# Mutating a nanobody against a Devosia TIGR02301 family protein

The target was a TIGR02301 family protein from Devosia.

Target sequence: MDAMARLFKAMIVMLTLGLSASPAMAIDPLYQREMERLAEIMGSLYFLQPLCKAGNTDWRAQMSDLISLDEPDEDRRQRLAGAFNGGYTAYARFHRACTPAAHEALTRLLAEAERTARDIHTRFAE

Starting nanobody (both chains numbered sequentially, not by an antibody scheme): QVQLQESGGGLVQAGGSLRLSCAASGSSEYIFQMGWYRQAPGKQREFVAISRDGTTEYAGSVKGRFTISRDNAKNTVYLQMNSLEPEDTAVYYCNVEAFLEDYWGQGTQVTVSA

Predicted complex (target, then binder):
């Protein structure tokens, strides 16, 4: 978990270094949809990881770091917040214990988070 | 920014009761958790109770005497404190965990006299 979280952080840092900020209008960056999915996954992990006692990664802190690096405008920040909260409530509403299904979801979401972060980095590393 | 307004503290005799409340306002942020901590003179701040996702957790020293409840429509958390003991004397702090920030109240004094 810690190694994956550190790799995840490193990939996000590389993404922000490879992206130019647009000074003109409030146009979404090309990675906005992927970033919203990533925020949603982090929200789901923020609920599931403690429920299943599956590591020590603080996904809310990771989301905070992502926001600090991306420096979104207020509209984008609110959509990322909504995605994170939506990911959390999607599991919190119906899951009271770490069932096998919850554990499977946790595993799949960790893998998807890594792929999504890699896809964002790959699309904008040029 | 979330703003917290605490109320309900005061002076009470041992065996008495108090009800603390804490209302969160000022932002539409989703609130993950609301809770209470306390700090007695010369001691570290300690956990009292939390309410998260319809569940509650209590410090062992207050279990059975204190009850936390939450009104999500009002973003307000309550702490019903029964069978108060002098050892419960402390400043009680409301804590709110929202999207990216933890918020703390300014504290309310609870004093339990023998």
């Amino acid at each position: 978990m810690d190694a994956m979280a550190r790799l995840f952080k490193a990939m996000i840092v590389m993404l922000t270094l490879g992206l130019s900020a647009s000074p003109a209008m409030a146009i979404d960056p090309l990675y906005q949809r992927e970033m919203e999915r990533l925020a949603e996954i982090m929200g789901s992990l923020y609920f599931l990881q403690p429920l299943c006692k599956a590591g020590n990664t603080d996904w809310r802190a990771q989301m905070s770091d992502l926001i600090s690096l991306d420096e979104p405008d207020e509209d984008r920040r609110q959509r990322l917040a909504g995605a994170f909260n939506g990911g959390y409530t999607a599991y919190a509403r119906f899951h009271r214990a770490c069932t096998p299904a919850a554990h499977e979801a946790l595993t799949r979401l960790l893998a998807e988070a890594e792929r999504t972060a890699r896809d964002i980095h790959t699309r904008f590393a040029e | 920014q979330v703003q917290l307004q605490e109320s309900g503290g005061g002076l009470v005799q041992a065996g008495g009761s108090l009800r603390l409340s804490c209302a969160a306002s000022g932002s539409s942020e989703y609130i993950f958790q609301m809770g209470w901590y306390r700090q007695a003179p010369g001691k570290q701040r300690e956990f009292v109770a939390i309410s998260r996702d319809g569940t509650t957790e209590y410090a062992g020293s207050v279990k059975g005497r204190f009850t936390i409840s939450r009104d999500n429509a009002k973003n307000t958390v309550y702490l019903q404190m029964n069978s108060l003991e002098p050892e419960d004397t402390a400043v009680y702090y409301c804590n709110v965990e929202a999207f990216l920030e933890d918020y703390w109240g300014q504290g309310t004094q609870v004093t339990v006299s023998a």

All structures and outcomes here were computed, and none was confirmed by experiment.

## 1. Y30G + F99G

With Y30G + F99G, computed binding went up relative to the starting nanobody. In CDR1, Tyr30 had rested against target Asn85 and Thr89, a contact glycine gave up. In CDR3, Phe99 had covered target Met63, Ala81 and Phe84. Gly99 kept only the backbone hydrogen bond to target Arg60, but the neighbouring Leu100 took over that hydrophobic patch and also bonded to Arg60 through its backbone. Binder Glu97 gained a salt bridge to the same arginine.

Removing the ring may have let CDR3 settle better, although the two mutations were not tested separately. This mutant became the reference.

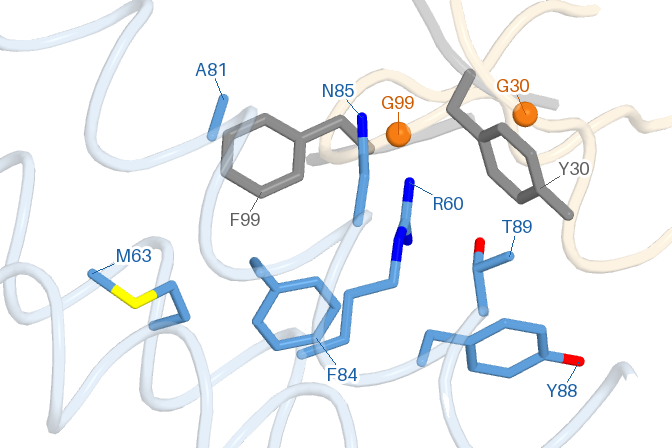
F99G and Y30G near target Arg60, Met63, Ala81, Phe84, Asn85 and Thr89, with old side chains gray, new ones orange and target residues blue. The close-ups each come from a single predicted structure, whose polar contacts are dashed; the text counts only contacts that most of the models share.

## 2. F32N + L100I

F32N + L100I gave a large predicted loss. Phe32, in CDR1, had touched target Tyr46, Arg60, Phe84, Asn85 and Tyr88, whereas the small, polar asparagine reached only Tyr88. Ile100 kept the leucine's contacts and added target Ile67. That made the missing ring the likelier cause, though isoleucine could not be cleared.

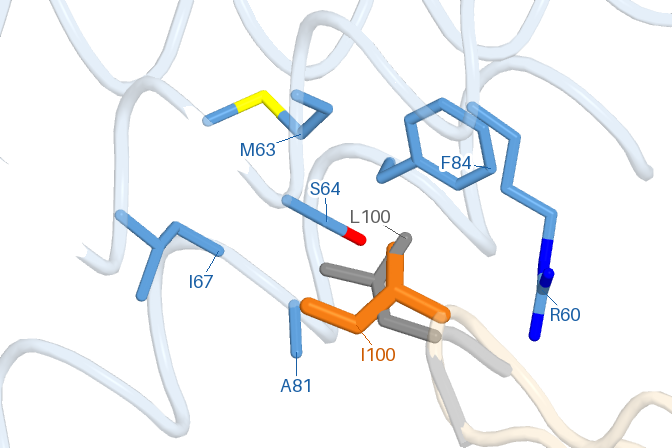
L100I beside target Arg60, Met63, Ile67, Ala81 and Phe84.

## 3. E97D

E97D was predicted to weaken binding sharply. Like the glutamate, Asp97 hydrogen-bonded to target Tyr46 and formed a salt bridge with target Arg60, so the contacts did not explain the result. Possibly a side chain one methylene shorter could reach both partners only with poorer geometry.

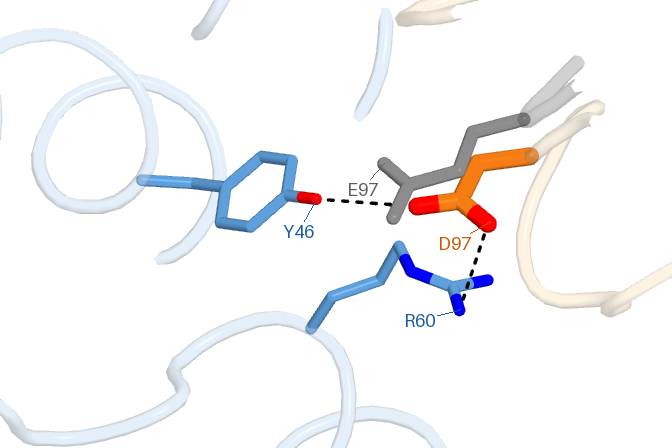
E97D with target Tyr46 and Arg60.

## 4. F32Y + L100E

The modelled interaction got much weaker with F32Y + L100E, and the nanobody could no longer be placed reliably. Glutamate would have brought a charge to the greasy patch of target Met63, Ala81 and Phe84, where Leu100 had sat. Tyrosine would have added a hydroxyl among the target aromatics around Phe32. Either could have been costly.

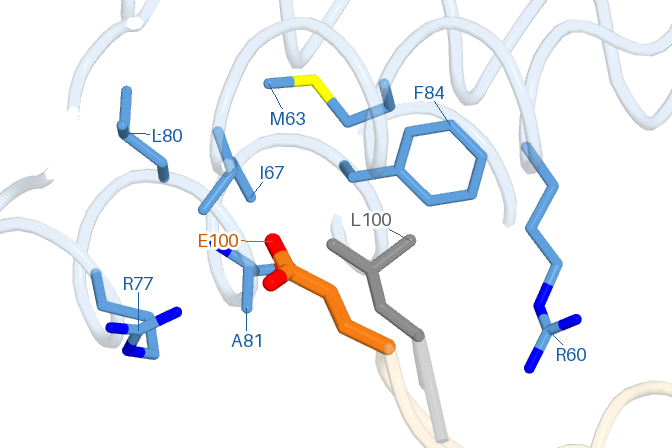
L100E, laid onto the earlier design's pose, near target Arg60, Met63, Ala81 and Phe84.

## 5. G99T

G99T lowered computed binding. Thr99 kept the backbone bond to target Arg60 and added contacts with target Ala81 and Phe84. Meanwhile, binder Leu100 lost both Phe84 and its own bond to Arg60. This partly reversed the rearrangement in mutant 1, suggesting that the new contacts came at the expense of a better-placed leucine.

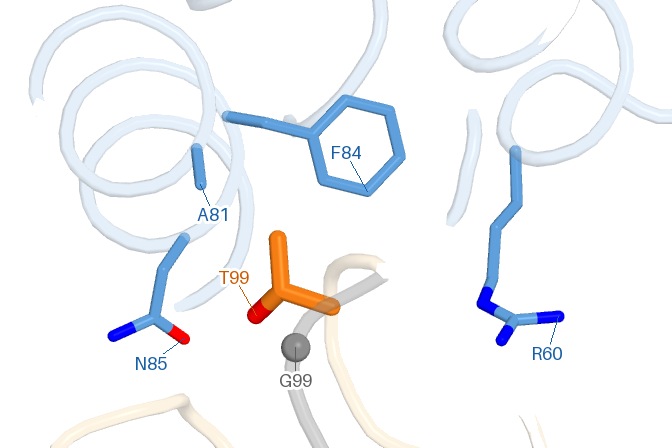
G99T beside target Arg60, Ala81, Phe84 and Asn85.

## 6. F32I + Q33M

In CDR1, F32I + Q33M was predicted to be strongly deleterious. Ile32 still met target Tyr46, Phe84 and Tyr88 but no longer Arg60 or Asn85. Gln33 had only grazed Tyr46, and methionine made no lasting contact. A branched aliphatic group may be a poor substitute for a flat ring on this aromatic surface, but the methionine's share was unknown.

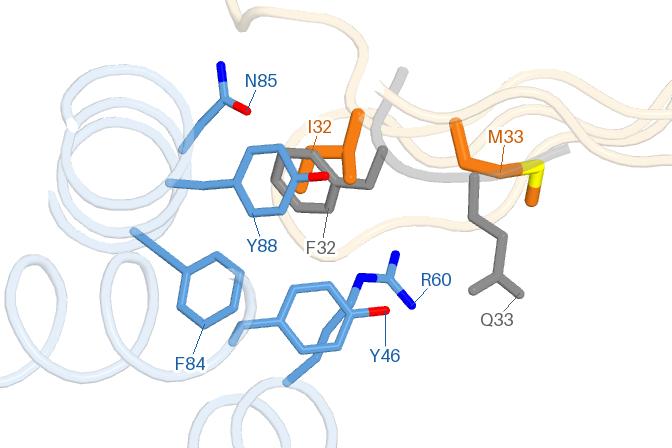
F32I and Q33M with target Tyr46, Arg60, Phe84, Asn85 and Tyr88.

## 7. D53L + G99W

Computed binding fell steeply with D53L + G99W, and no dependable binding mode emerged. Leucine removed the CDR2 carboxylate that had hydrogen-bonded to target Tyr88. Tryptophan put the largest side chain where Gly99 had bonded to target Arg60, and may have disrupted the loop. Without a trustworthy structure, neither explanation could be checked.

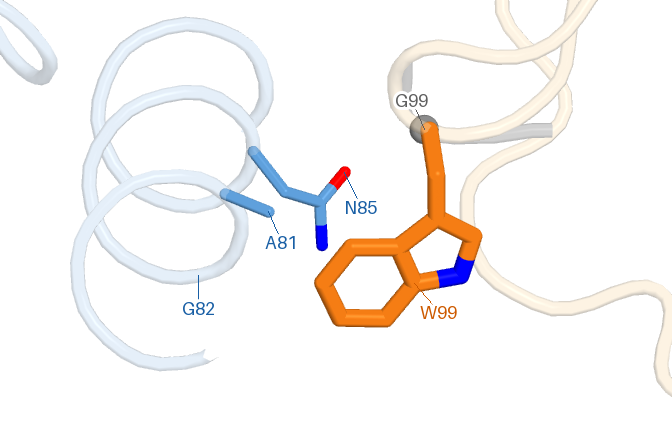
G99W near target Ala81, Gly82 and Asn85.

## 8. L100V + D102N

The CDR3 pair L100V + D102N produced a major predicted loss and left the nanobody's position uncertain. Valine offered less reach toward target Met63, Ala81 and Phe84 than leucine had. Asparagine lacked the charge behind the salt bridge from Asp102 to target Arg60. These conservative-looking changes may therefore have undermined the loop's hydrophobic and electrostatic hold together.

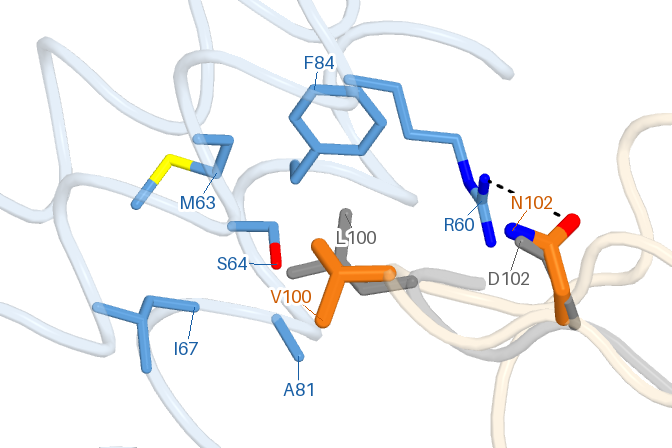
L100V and D102N near target Arg60, Met63, Ala81 and Phe84.

## 9. I31F + D53E

I31F + D53E was predicted to strengthen binding. Asp53 had hydrogen-bonded to target Tyr88, whereas the longer Glu53 lay against target Phe47 and reached Arg96, in a target loop, for a salt bridge. Binder Phe32 lost its contact with target Arg60.

Neither isoleucine nor phenylalanine at position 31 engaged the target consistently. The glutamate thus offered the more visible explanation, but an indirect effect of Phe31 on CDR1 remained possible. Both mutations were carried into the new reference.

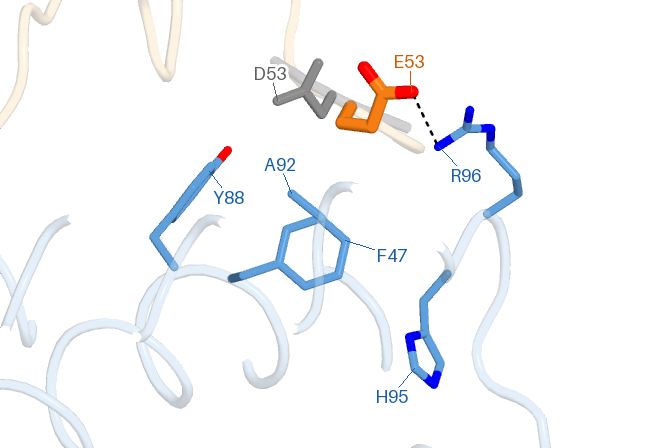
D53E with target Phe47, Tyr88, Ala92, His95 and Arg96.

## 10. F32I + E53T

F32I + E53T sent computed binding far down. Ile32 touched the same target residues as Phe32, though perhaps less snugly. Thr53, short and uncharged, exchanged target Phe47 and Arg96 for Ala92. Hydrogen bonds from binder Glu29 to target Asn85 and from binder Arg52 to the target Tyr46 backbone also disappeared. The loss could have come from CDR1, CDR2 or both.

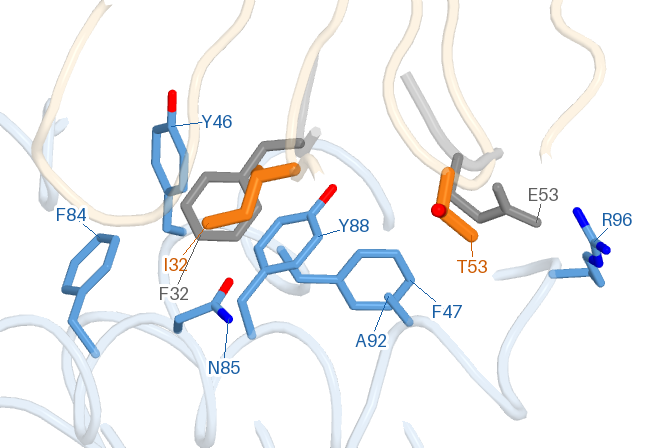
F32I and E53T with target Tyr46, Phe47, Phe84, Tyr88, Ala92 and Arg96.

## 11. E97W + L100V

For E97W + L100V, the modelled interaction became far weaker, and the nanobody shifted on the target. Trp97 spread over target Tyr46, Arg60, Phe84 and Asn85 and hydrogen-bonded to Asn85, but the glutamate's bond to Tyr46 and salt bridge to Arg60 were gone. Binder Phe32 lost Tyr46 and Phe84, as though the indole had displaced it. Val100 stayed on the hydrophobic patch without the backbone bond to Arg60. The added bulk apparently could not make up for these losses.

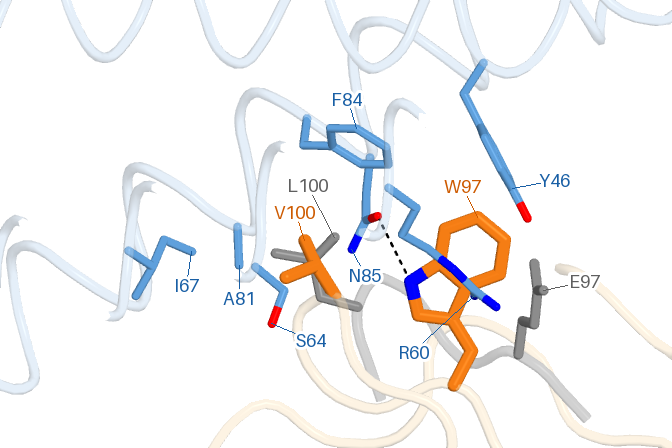
L100V and E97W among target Tyr46, Arg60, Ala81, Phe84 and Asn85.

## 12. Q33N

Q33N brought a predicted gain. Where glutamine had merely brushed target Tyr46, the shorter asparagine formed a hydrogen bond to it. Binder Arg52 also gave up its contacts with Tyr46 and lay against target Pro50. With only one mutation, the gain belonged to Asn33, probably because it held the same amide group at a more suitable distance. This mutant became the reference.

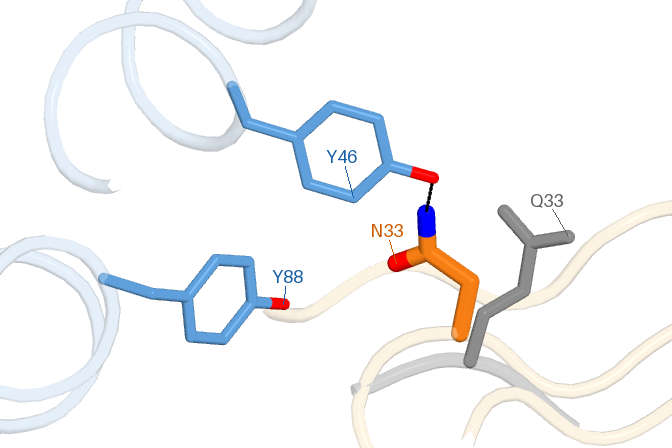
Q33N beside target Tyr46 and Tyr88.

## 13. D102E

Computed binding went down with D102E. Asp102 had formed a salt bridge with target Arg60, while glutamate made only glancing contact. The charge was unchanged, so the extra methylene presumably carried the carboxylate out of position. The length preference was the opposite of that at binder position 97, although both acids faced the same arginine.

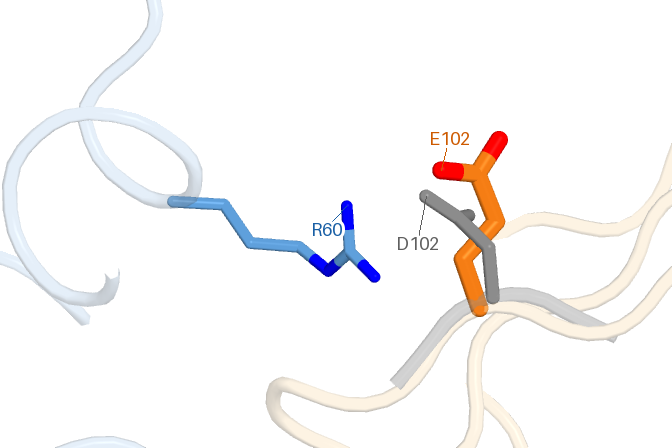
D102E next to target Arg60.

## 14. G99D + L100Y

G99D + L100Y was predicted to weaken binding greatly, and the model found no convincing placement. Both reference residues had bonded to target Arg60 through their backbones. Aspartate may have constrained that stretch of CDR3, while tyrosine would have brought a larger, more polar group to target Met63, Ala81 and Phe84. Their effects could not be separated.

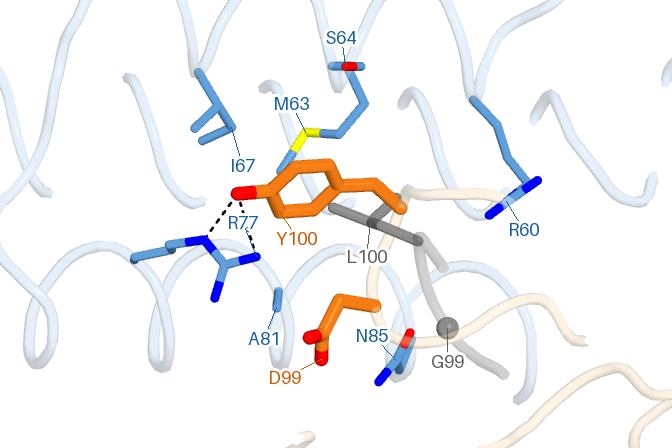
L100Y and G99D near target Arg60, Met63, Ile67, Ala81 and Asn85.

## 15. L100S

On its own, L100S caused a large predicted loss. The nanobody moved to a different pose, in which Ser100 had no persistent target contact. Both the leucine's hold on target Met63, Ala81 and Phe84 and its backbone bond to target Arg60 were lost. Serine offers almost no hydrophobic surface, so the result suggested that Leu100 anchored the loop.

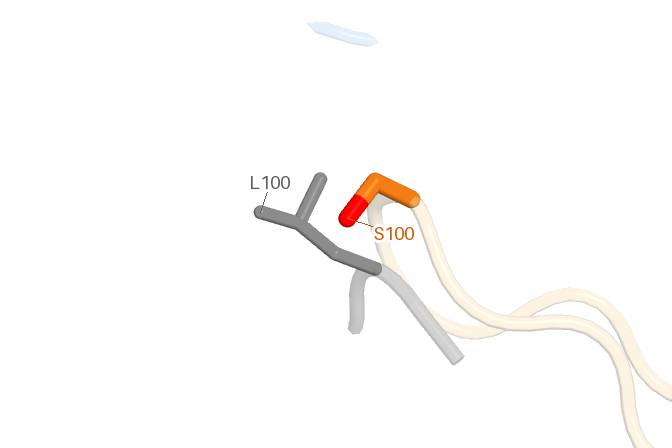
L100S, with the old binder laid onto the new pose and no target residue close enough to be drawn.

## 16. L100F + E101S

The modelled interaction got weaker with L100F + E101S. Phe100 covered the leucine's patch and extended to target Ser64 and Ile67, but lost the backbone hydrogen bond to target Arg60. Ser101 kept its own backbone bond to Arg60 while removing a negative charge near it. The ring may have pushed the backbone out of line, or the missing charge may have mattered.

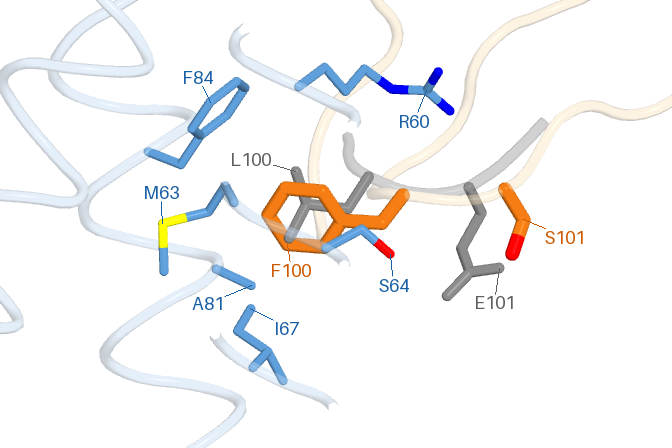
L100F and E101S with target Arg60, Met63, Ser64, Ile67, Ala81 and Phe84.

## 17. F32Q

F32Q was predicted to be highly deleterious. Gln32 made hydrogen bonds to target Arg60 and Asn85 and still touched Tyr88, but it abandoned target Tyr46 and Phe84. Binder Glu97 also lost its salt bridge to Arg60. This single mutation isolated position 32 and suggested that new polar bonds were poor compensation for a ring among the target's aromatics.

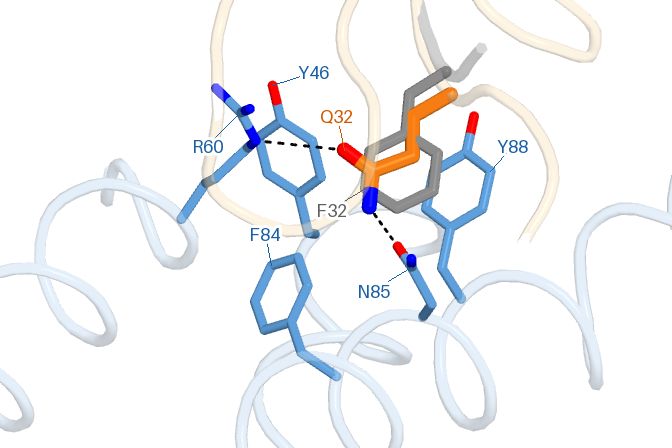
F32Q with target Tyr46, Arg60, Phe84, Asn85 and Tyr88.

## 18. G99R + D102R

With G99R + D102R, computed binding dropped heavily and the complex could not be modelled with confidence. Gly99 and Asp102 had both held target Arg60, through a backbone bond and a salt bridge respectively. Placing arginines there probably set up repulsion, besides removing the flexibility of the glycine.

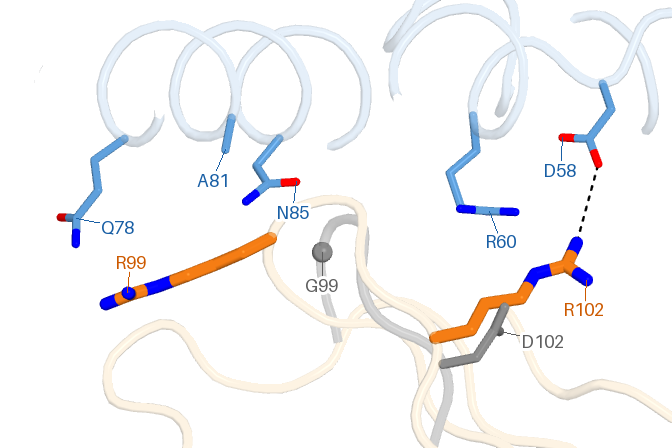
G99R and D102R near target Asp58, Arg60, Gln78, Ala81 and Asn85.

## 19. G99A

G99A led to a large predicted loss. Ala99 kept the backbone hydrogen bond to target Arg60, and the contacts offered no explanation. Since both alanine and threonine fared worse than glycine, CDR3 may need a backbone conformation that glycine adopts most easily, or may have little room for a side chain here.

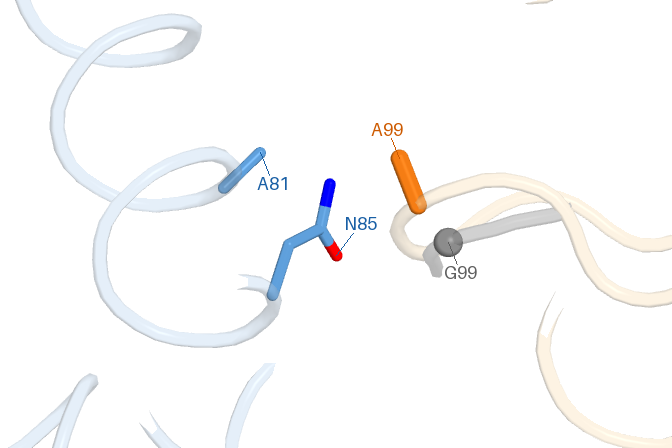
G99A near target Ala81 and Asn85.

## The final design

The best design was mutant 12, which carried Y30G + I31F + Q33N + D53E + F99G. Its predicted binding was far stronger than that of the starting nanobody, and its interface was modelled with confidence.

Final sequence: QVQLQESGGGLVQAGGSLRLSCAASGSSEGFFNMGWYRQAPGKQREFVAISREGTTEYAGSVKGRFTISRDNAKNTVYLQMNSLEPEDTAVYYCNVEAGLEDYWGQGTQVTVSA

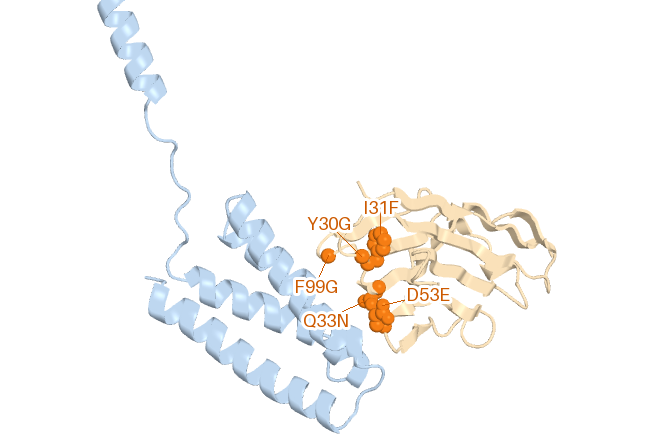
The final complex, with the target pale blue, the binder pale orange and side chains that differ from the start as orange spheres.

## What this target wants from a binder

The predictions favored a CDR3 arranged around target Arg60, with backbone hydrogen bonds from binder Gly99, Leu100 and Glu101 and salt bridges from Glu97 and Asp102. Acid length mattered: glutamate was preferred at 97, where it also bonded to target Tyr46, and aspartate at 102. Position 99 did best as glycine, leaving Leu100 to cover target Met63, Ala81 and Phe84.

In CDR1, they favored phenylalanine at 32, against target Tyr46, Phe84, Asn85 and Tyr88, and a short amide at 33 to bond with Tyr46. Binder Glu29 added a hydrogen bond to Asn85. In CDR2, Arg52, Glu53 and Thr55 met target Pro50, Phe47 and Leu51 respectively. The case for Glu53 was less secure, since it arrived with Phe31 and its salt bridge to target Arg96 was absent from the final model.

The predictions argued against any side chain at binder position 99, polar residues at 32 or 100, and removing or reversing the negative charges facing target Arg60, although the charge changes came only in double mutants. Larger residues that touched more of the target were repeatedly disfavored when they disturbed the bonds to that arginine.